Nanobody variants against a bacterial DUF6883 domain-containing protein

The target is a bacterial DUF6883 domain-containing protein, or one domain of it: MKLPNPNLTVIDESKLTGYCLNMSHSDGRNKARVFQAALGLTQDNAEELRAALLQAVEAYEAIPAKRNRYGQKYVIDFPLERSLQVAIVHSVWIVRDDETFPRLVTCYVL

The starting nanobody, numbered sequentially rather than by an antibody scheme: QVQLQESGGGLVQAGGSLRLSCTTSGFTGRIIADSWFRQAPGEEREFVGAIVSRGGRTMYADSVKGRFTISRDNAKNTFYLQMNSLKTEDTAVYYCARYARSSSGSSRSVWGQGTQVTVSS

Folding the sequences together gives this model.
């Protein structure tokens, strides 16, 4: 199945620059390290990762995951190729009970 | 030294089937995904499909979904691309690739040399 309303997907830019690609974040730095090592992606390339995530929600199936107190979660795993390196990106999304569109929760390289 | 070698390419009529093999050697580390790509003359390399070690999940480009199947045989150090209902637009050089990570967190993609698949009408 696809994400609900995939064309209305929201990605908070600070989720990428402040967490997933932030080498200084206490919880996120391991994710950031792997993004850099696997694909050469850093905070400077956050727009490129954002574009790849938006394309992935249109192109790949979403697997329902366990709900939390805010809403229904979904997982999308997708390939990302950069400079002849290929990795699988794991992305987690939520549709909050009071909203109709998906929001990015987190992403990281497998 | 890690090596990937494709085999099984060739000439096949439209509607036919072909199975590609990718034999791996010299590999150490944790396999994240094994994948197939293809490149037709004058075109960019295109993702075909992958098998992800986590959960054994497979994923495919829309253009091949329902026709192509990826599988892995760890005992033979080989993974496969089964191509059914072939079309002339499937004509390309097919490449296998392995994405893997060492215990230190270093990640690398390794590519095969390619095998030609030609689908005639």
């Amino acid at each position: 199945m696809k994400l609900p309303n995939p064309n209305l997907t929201v990605i908070d830019e600070s989720k990428l620059t402040g967490y997933c690609l932030n080498m200084s974040h206490s919880d996120g730095r391991n994710k950031a390290r792997v993004f850099q090592a696997a694909l050469g992606l850093t905070q400077d390339n956050a727009e490129e990762l954002r574009a790849a995530l938006l394309q992935a929600v249109e192109a790949y199936e979403a697997i329902p995951a366990k709900r939390n107190r805010y809403g229904q979660k979904y997982v999308i795993d997708f390939p990302l190729e950069r400079s002849l390196q290929v990795a699988i990106v794991h992305s987690v999304w939520i549709v909050r009970d009071d909203e109709t569109f998906p929001r990015l929760v987190t992403c990281y390289v497998l | 030294q890690v090596q990937l070698q494709e085999s099984g390419g060739g000439l096949v009529q439209a509607g036919g089937s072909l199975r590609l093999s990718c034999t791996t050697s010299g590999f150490t580390g944790r396999i994240i995904a094994d994948s197939w790509f293809r490149q037709a003359p004058g075109e960019e390399r295109e993702f075909v499909g992958a098998i992800v070690s986590r959960g054994g999940r497979t994923m495919y480009a829309d253009s091949v979904k329902g026709r192509f199947t990826i599988s892995r045989d760890n005992a033979k150090n080989t993974f496969y691309l089964q191509m059914n209902s072939l079309k002339t637009e499937d004509t390309a050089v097919y490449y296998c690739a392995r994405y893997a990570r060492s215990s230190s967190g270093s990640s690398r993609s390794v590519w095969g040399q390619g095998t030609q698949v030609t689908v005639s009408s």

Every structure and every verdict on binding here comes from computation, and none from experiment.

Step 1. Q: Does M59D/R101F improve on the starting binder? A: No, it is a predicted regression. Binder M59, in CDR2, lies against target D77, F78 and P79, while R101, in CDR3, grazes target V34, V109 and L110. An aspartate may be repelled by D77, but the variant cannot be placed reliably, and either change could be responsible.

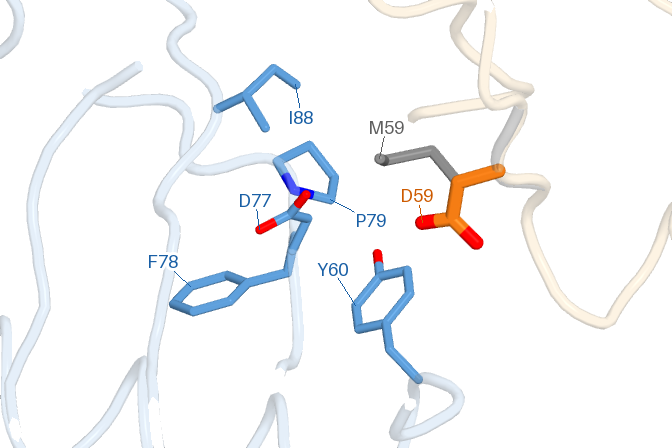
M59D overlaid on the earlier pose near target D77, F78 and P79, with the old side chain gray, the new one orange and target residues blue. The close-ups each come from a single predicted structure, whose polar contacts are dashed; some don't hold up in repeat predictions, and the text doesn't count them.

Step 2. Q: Gain, loss or no change from A33L? A: A predicted loss. Binder A33, in CDR1, rests on target I88, and with leucine there is no dependable pose. The larger side chain may lack room in this arrangement.

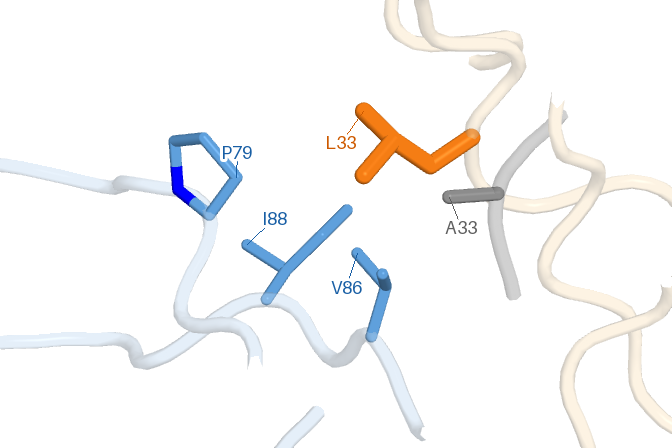
A33L beside target P79, V86 and I88.

Step 3. Q: If R54W/M59R were made, would binding suffer? A: Yes, it is expected to. Binder R54, in CDR2, hydrogen-bonds to target H90 and leans on L110. Tryptophan may forfeit that bond, while R59 brings charge near nonpolar target F78 and P79. No clear pose emerges, and the two effects cannot be separated.

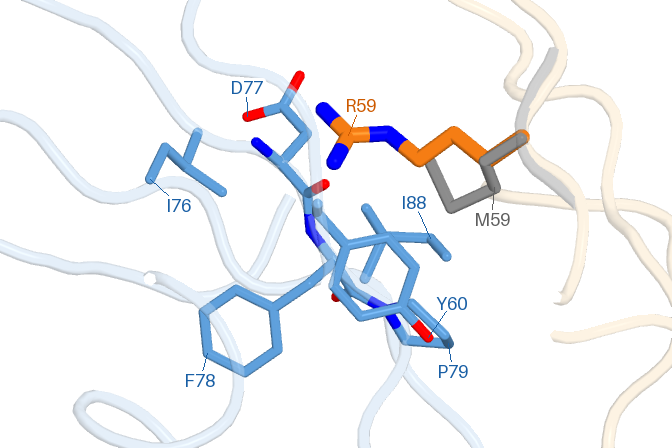
M59R overlaid on the earlier pose near target D77, F78 and P79.

Step 4. Q: Say we put R101Y into the binder. Gain, loss, or no real change? A: A computed loss. Arginine skims target V34, V109 and L110, whereas the tyrosine variant's placement is uncertain. A rigid ring may fit here less easily than a flexible chain.

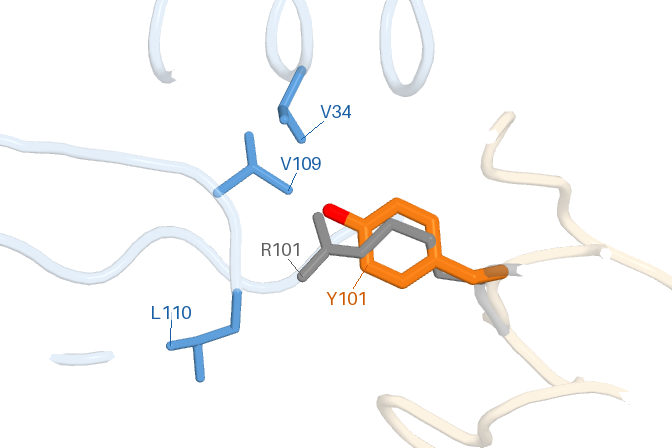
R101Y overlaid on the earlier pose near target V34, V109 and L110.

Step 5. Q: Does I32M/R101M hurt or help? A: Neither, as modelled, so the start remains the working design. In CDR1, I32's packing against target L110 fades to a light touch, and M101 only brushes target V34. Binder A33 leaves target I88, but binder V52 reaches target L110, and binder D62 and K65 form salt bridges with target K2 and E61. These differences may cancel.

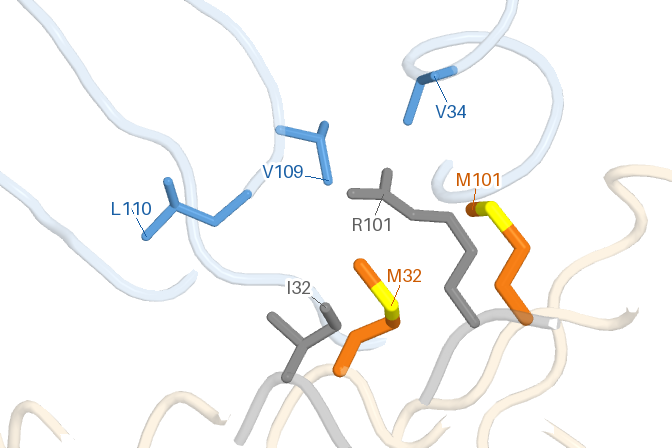
I32M/R101M beside target V34, V109 and L110.

Step 6. Q: True or false: V52L would cost some binding. A: False; predicted binding improves, and V52L enters the working design. Both side chains at this CDR2 position sit against target I88. Leucine is one carbon larger and probably fits that hydrophobic partner more snugly.

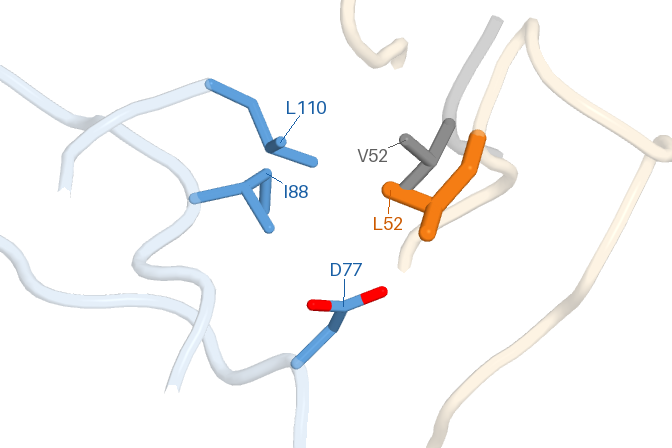
V52L beside target D77, I88 and L110.

Step 7. Q: Is R101G an improvement? A: No, a computed regression. Binder R101 now rests against target V34, and glycine keeps no lasting contact. Since tyrosine also fares worse and methionine is tolerated alongside I32M, the position seems to prefer a long, flexible side chain.

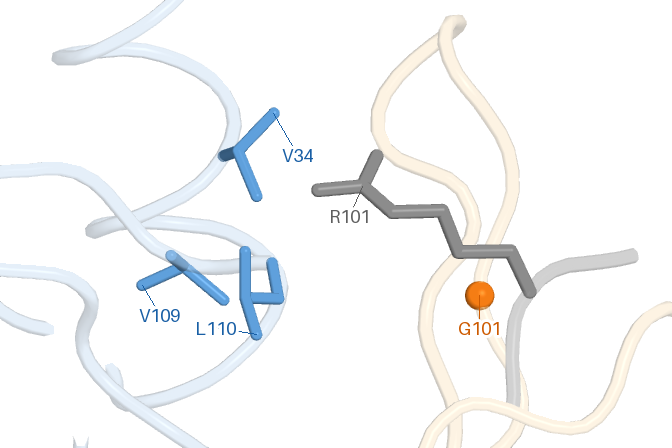
R101G beside target V34, V109 and L110.

Step 8. Q: Gain, loss or no change from R108Y? A: A predicted gain, carried forward with V52L. In CDR3, R108 has no stable partner, whereas tyrosine lies against target V86. The pose shifts: binder Y99 gains packing with target I88 and L110 and a hydrogen bond to the I88 backbone. Meanwhile binder A33 and L52 ease off I88, and framework F37 leaves target E81. The benefit may come from the ring covering nonpolar V86, from the new seating, or both.

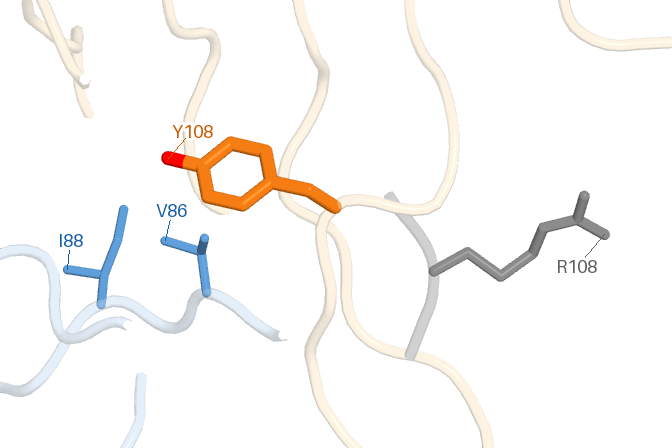
R108Y near target V86 and I88, with the old binder overlaid on the new pose.

Step 9. Q: If R57Y/Y108P were made, would binding suffer? A: Yes, severely, by prediction. Binder R57, in CDR2, forms a salt bridge with target D77 and touches I63, while binder Y108 covers target V86. The variant has no trustworthy pose. Losing the charge, losing the ring or kinking CDR3 with proline could each contribute.

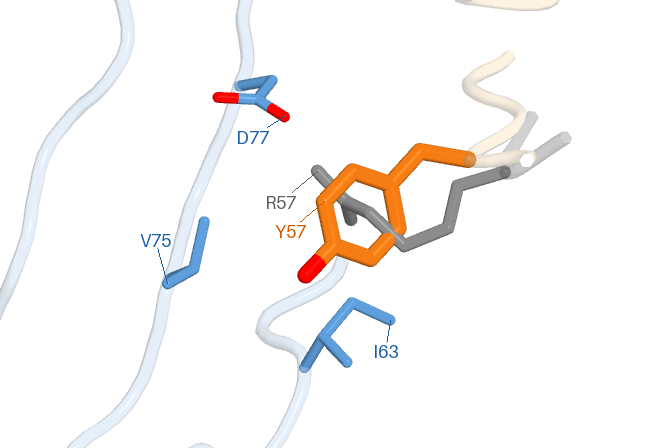
R57Y overlaid on the earlier pose near target I63, V75 and D77.

Step 10. Q: Say we introduce M59D/S106T. Gain, loss, or no real change? A: A large predicted loss. Binder M59 rests on target D77, and S106, in CDR3, hydrogen-bonds to the target's L110 backbone. The variant's contacts are unresolved. Repulsion between aspartates is again plausible, though threonine's extra methyl could also disturb the bond.

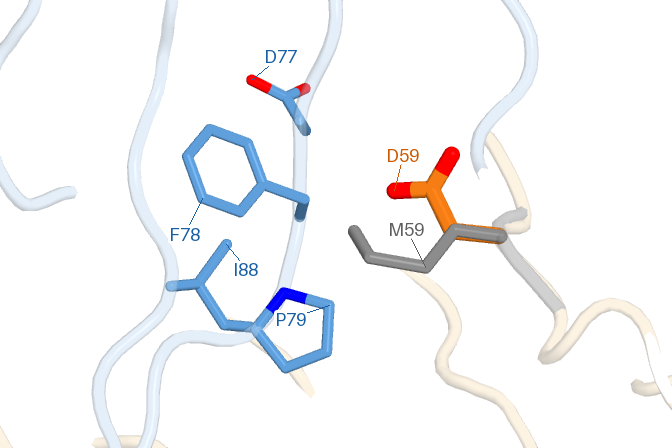
M59D overlaid on the earlier pose near target D77, F78 and P79.

Step 11. Q: Does S104G hurt or help? A: Neither, by prediction. Serine and glycine at this CDR3 position both merely graze target A37, so the hydroxyl appears dispensable.

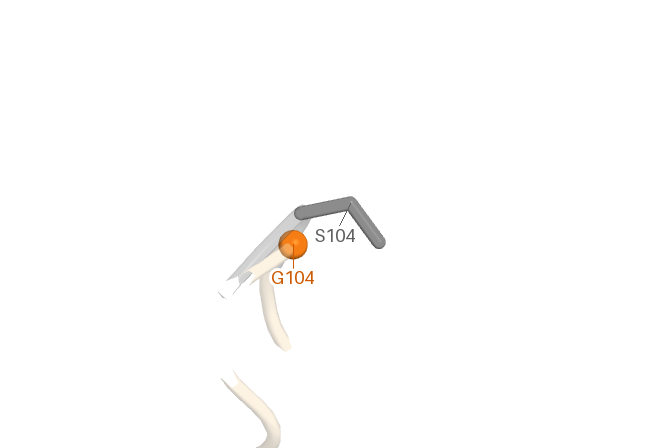
S104G, with no target residue near enough to draw.

Step 12. Q: True or false: S104W would cost some binding. A: False; modelled binding is retained. Serine's faint contact with target A37 gives way to tryptophan lying against target R33. Aromatic rings often pair well with arginine, yet this contact brings no evident benefit, and S104 stays.

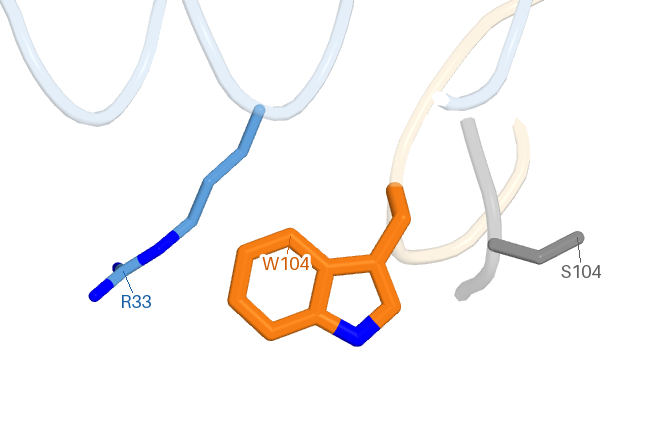
S104W beside target R33.

Step 13. Q: Does R57Y alone improve binding? A: No; it is predicted to be neither better nor worse, and is not kept. Tyrosine gives up the salt bridge to target D77, stays against I63 and hydrogen-bonds to the E61 backbone. This tolerance points to Y108P as the likely trouble in step 9.

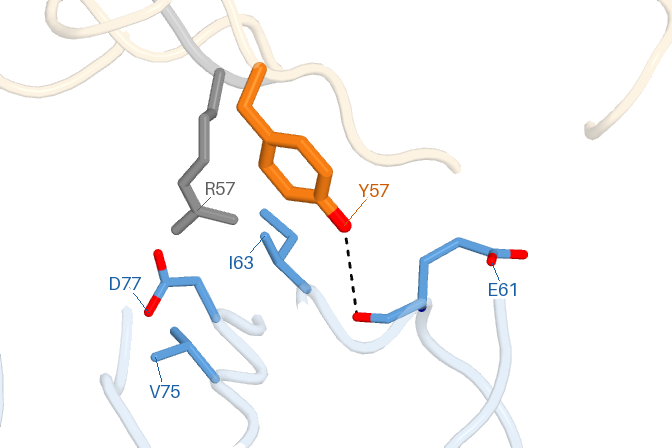
R57Y beside target E61, I63 and D77.

Step 14. Q: Gain, loss or no change from R57G/M59D? A: A large computed loss. Both original residues contact target D77, and the variant finds no reliable pose. The pair removes a positive charge and adds a negative one beside that acid. M59D is common to three losses, which is suggestive, although none isolates it.

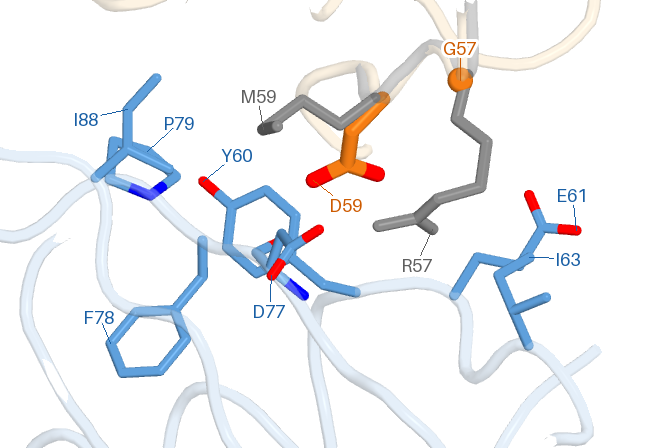
R57G/M59D overlaid on the earlier pose near target I63, D77 and P79.

Step 15. Q: If R57A were made, would binding suffer? A: No, it is expected to hold steady. Alanine loses the salt bridge to target D77 and scarcely reaches I63, so the bridge seems to contribute little. The working design keeps R57.

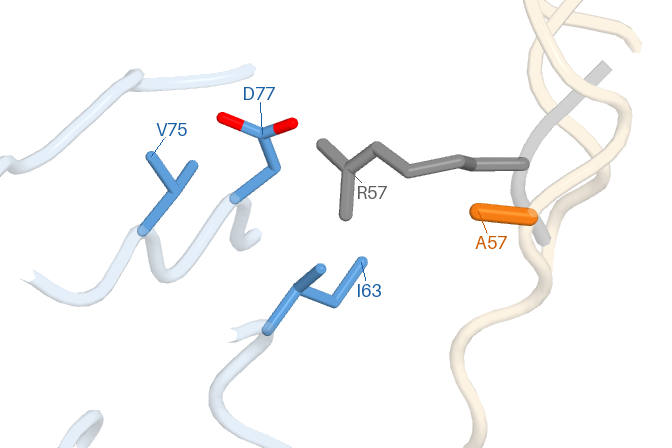
R57A beside target I63, V75 and D77.

Step 16. Q: Say we make S104A. Gain, loss, or no real change? A: No real change is predicted, and serine stays. Its slight touch on target A37 disappears. With glycine, alanine and tryptophan all tolerated, this position looks peripheral.

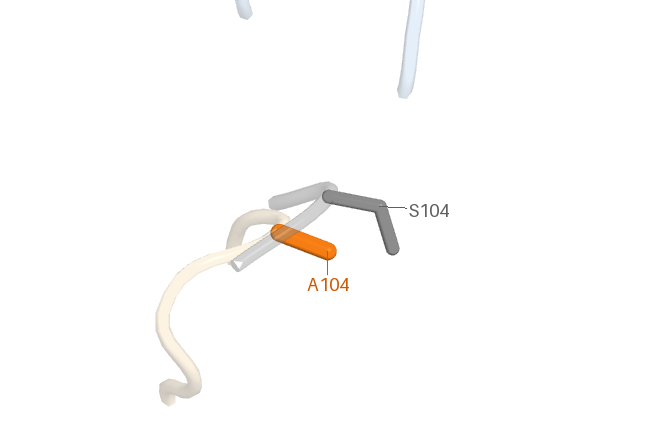
S104A, with no target residue near enough to draw.

Step 17. Q: Does A33L/S107P hurt or help? A: It helps greatly, as modelled, and both changes join the working design. L33 presses on target I88, which alanine only skims. In CDR3, S107 has no consistent contact, but proline nestles against V34, A37 and A38 on a target helix. The pose shifts, bringing binder F37, L52 and Y99 back against target E81, I88 and V86, respectively. Binder I32, R57 and M59 lose their packing with target L110, I63 and D77. Proline's nonpolar ring suits that helix face and may steady the loop. A33L hurts in step 2, so its effect may depend on its surroundings, and neither change can take sole credit.

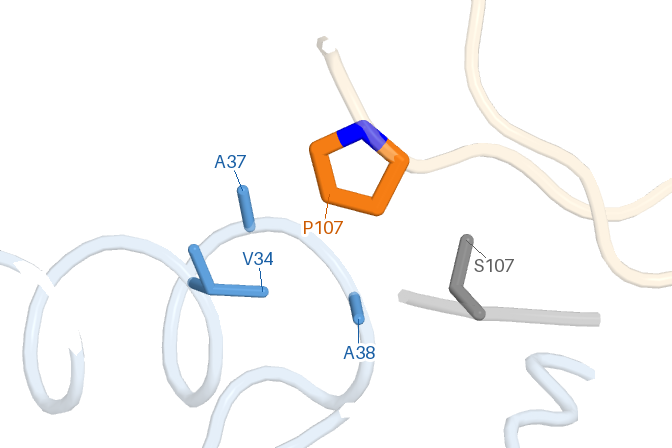
S107P near target V34, A37 and A38, with the old binder overlaid on the new pose.

Step 18. Q: True or false: A97D would cost some binding. A: True, and the predicted loss is large. Binder A97, at the base of CDR3, lightly touches target V86, and the aspartate variant has no convincing placement. Burying a charge beside valine is probably costly, however minor the original contact looks.

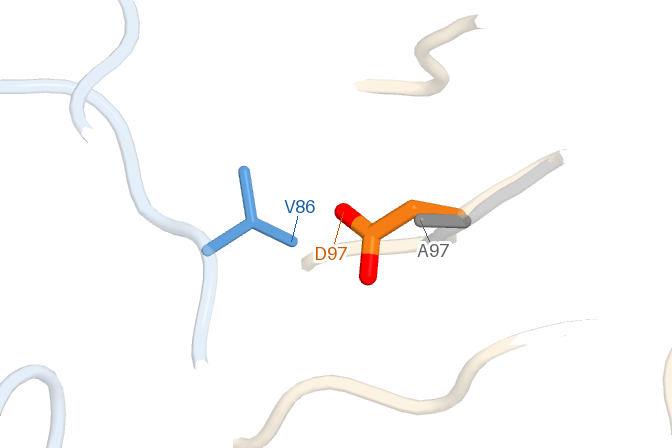
A97D overlaid on the earlier pose near target V86.

Step 19. Q: Is Y99P/S109G an improvement? A: No, a steep predicted regression. In CDR3, Y99 spans target V86, A87, I88 and V109 and hydrogen-bonds to the L110 backbone. Binder S109 touches target V86 and bonds to its backbone. The variant yields no credible pose. Proline removes the broad aromatic surface and glycine may loosen the loop, but their shares are unknown.

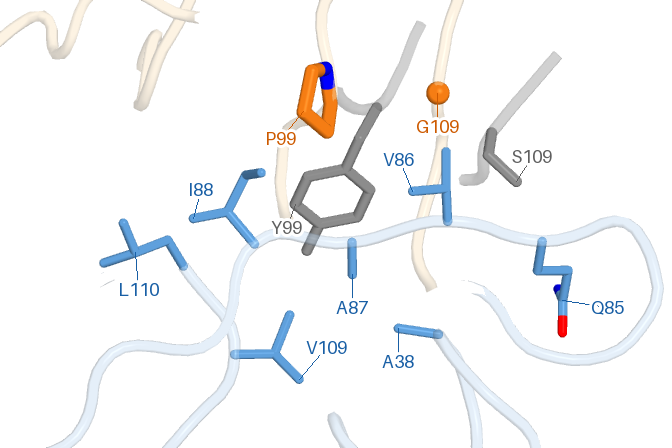
Y99P/S109G beside target V86, A87, I88, V109 and L110.

The best design is that of step 17, A33L/V52L/S107P/R108Y, predicted to bind far better than the start: QVQLQESGGGLVQAGGSLRLSCTTSGFTGRIILDSWFRQAPGEEREFVGAILSRGGRTMYADSVKGRFTISRDNAKNTFYLQMNSLKTEDTAVYYCARYARSSSGSPYSVWGQGTQVTVSS

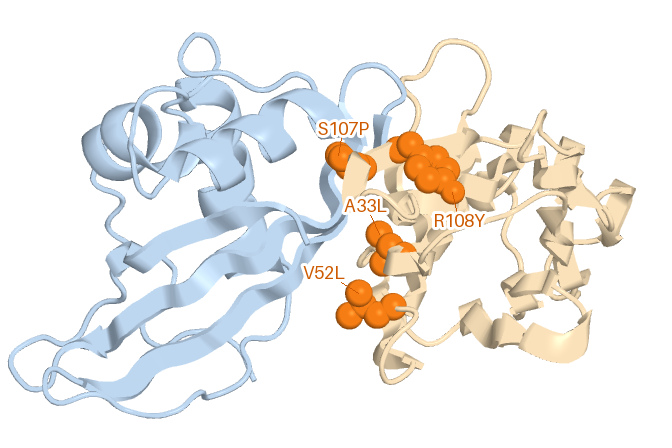
The final complex, with the target pale blue, the binder pale orange and side chains that differ from the start as orange spheres.

What does this target want from a binder? The predictions favor hydrophobic cover for its V86 to I88 strand, supplied by aromatic Y99 and leucines at binder positions 33 and 52, with compact P107 against the nearby helix. L33 is favored only in the later design, together with P107. Tyrosine is preferred to arginine at binder position 108, although it is not among the main final contacts.

The framework also takes part in the modelled interface: binder F37 and W111 cover target E81 and V86, and binder F47 meets target P79 and joins M59 of CDR2 on target Y60. Hydrogen bonds go to the target's backbone, from binder Y99 to L110, R101 to V109 and L110, S109 to V86, and W111 to L84.

The predictions favor keeping binder position 101 long and flexible, 97 small and uncharged and, less certainly, 59 as methionine, while 57 and 104 tolerate varied side chains. They disfavor aspartate at 97, glycine or tyrosine at 101 and, on the evidence of paired changes, charge at 59, proline at 108 and the joint removal of Y99 and S109.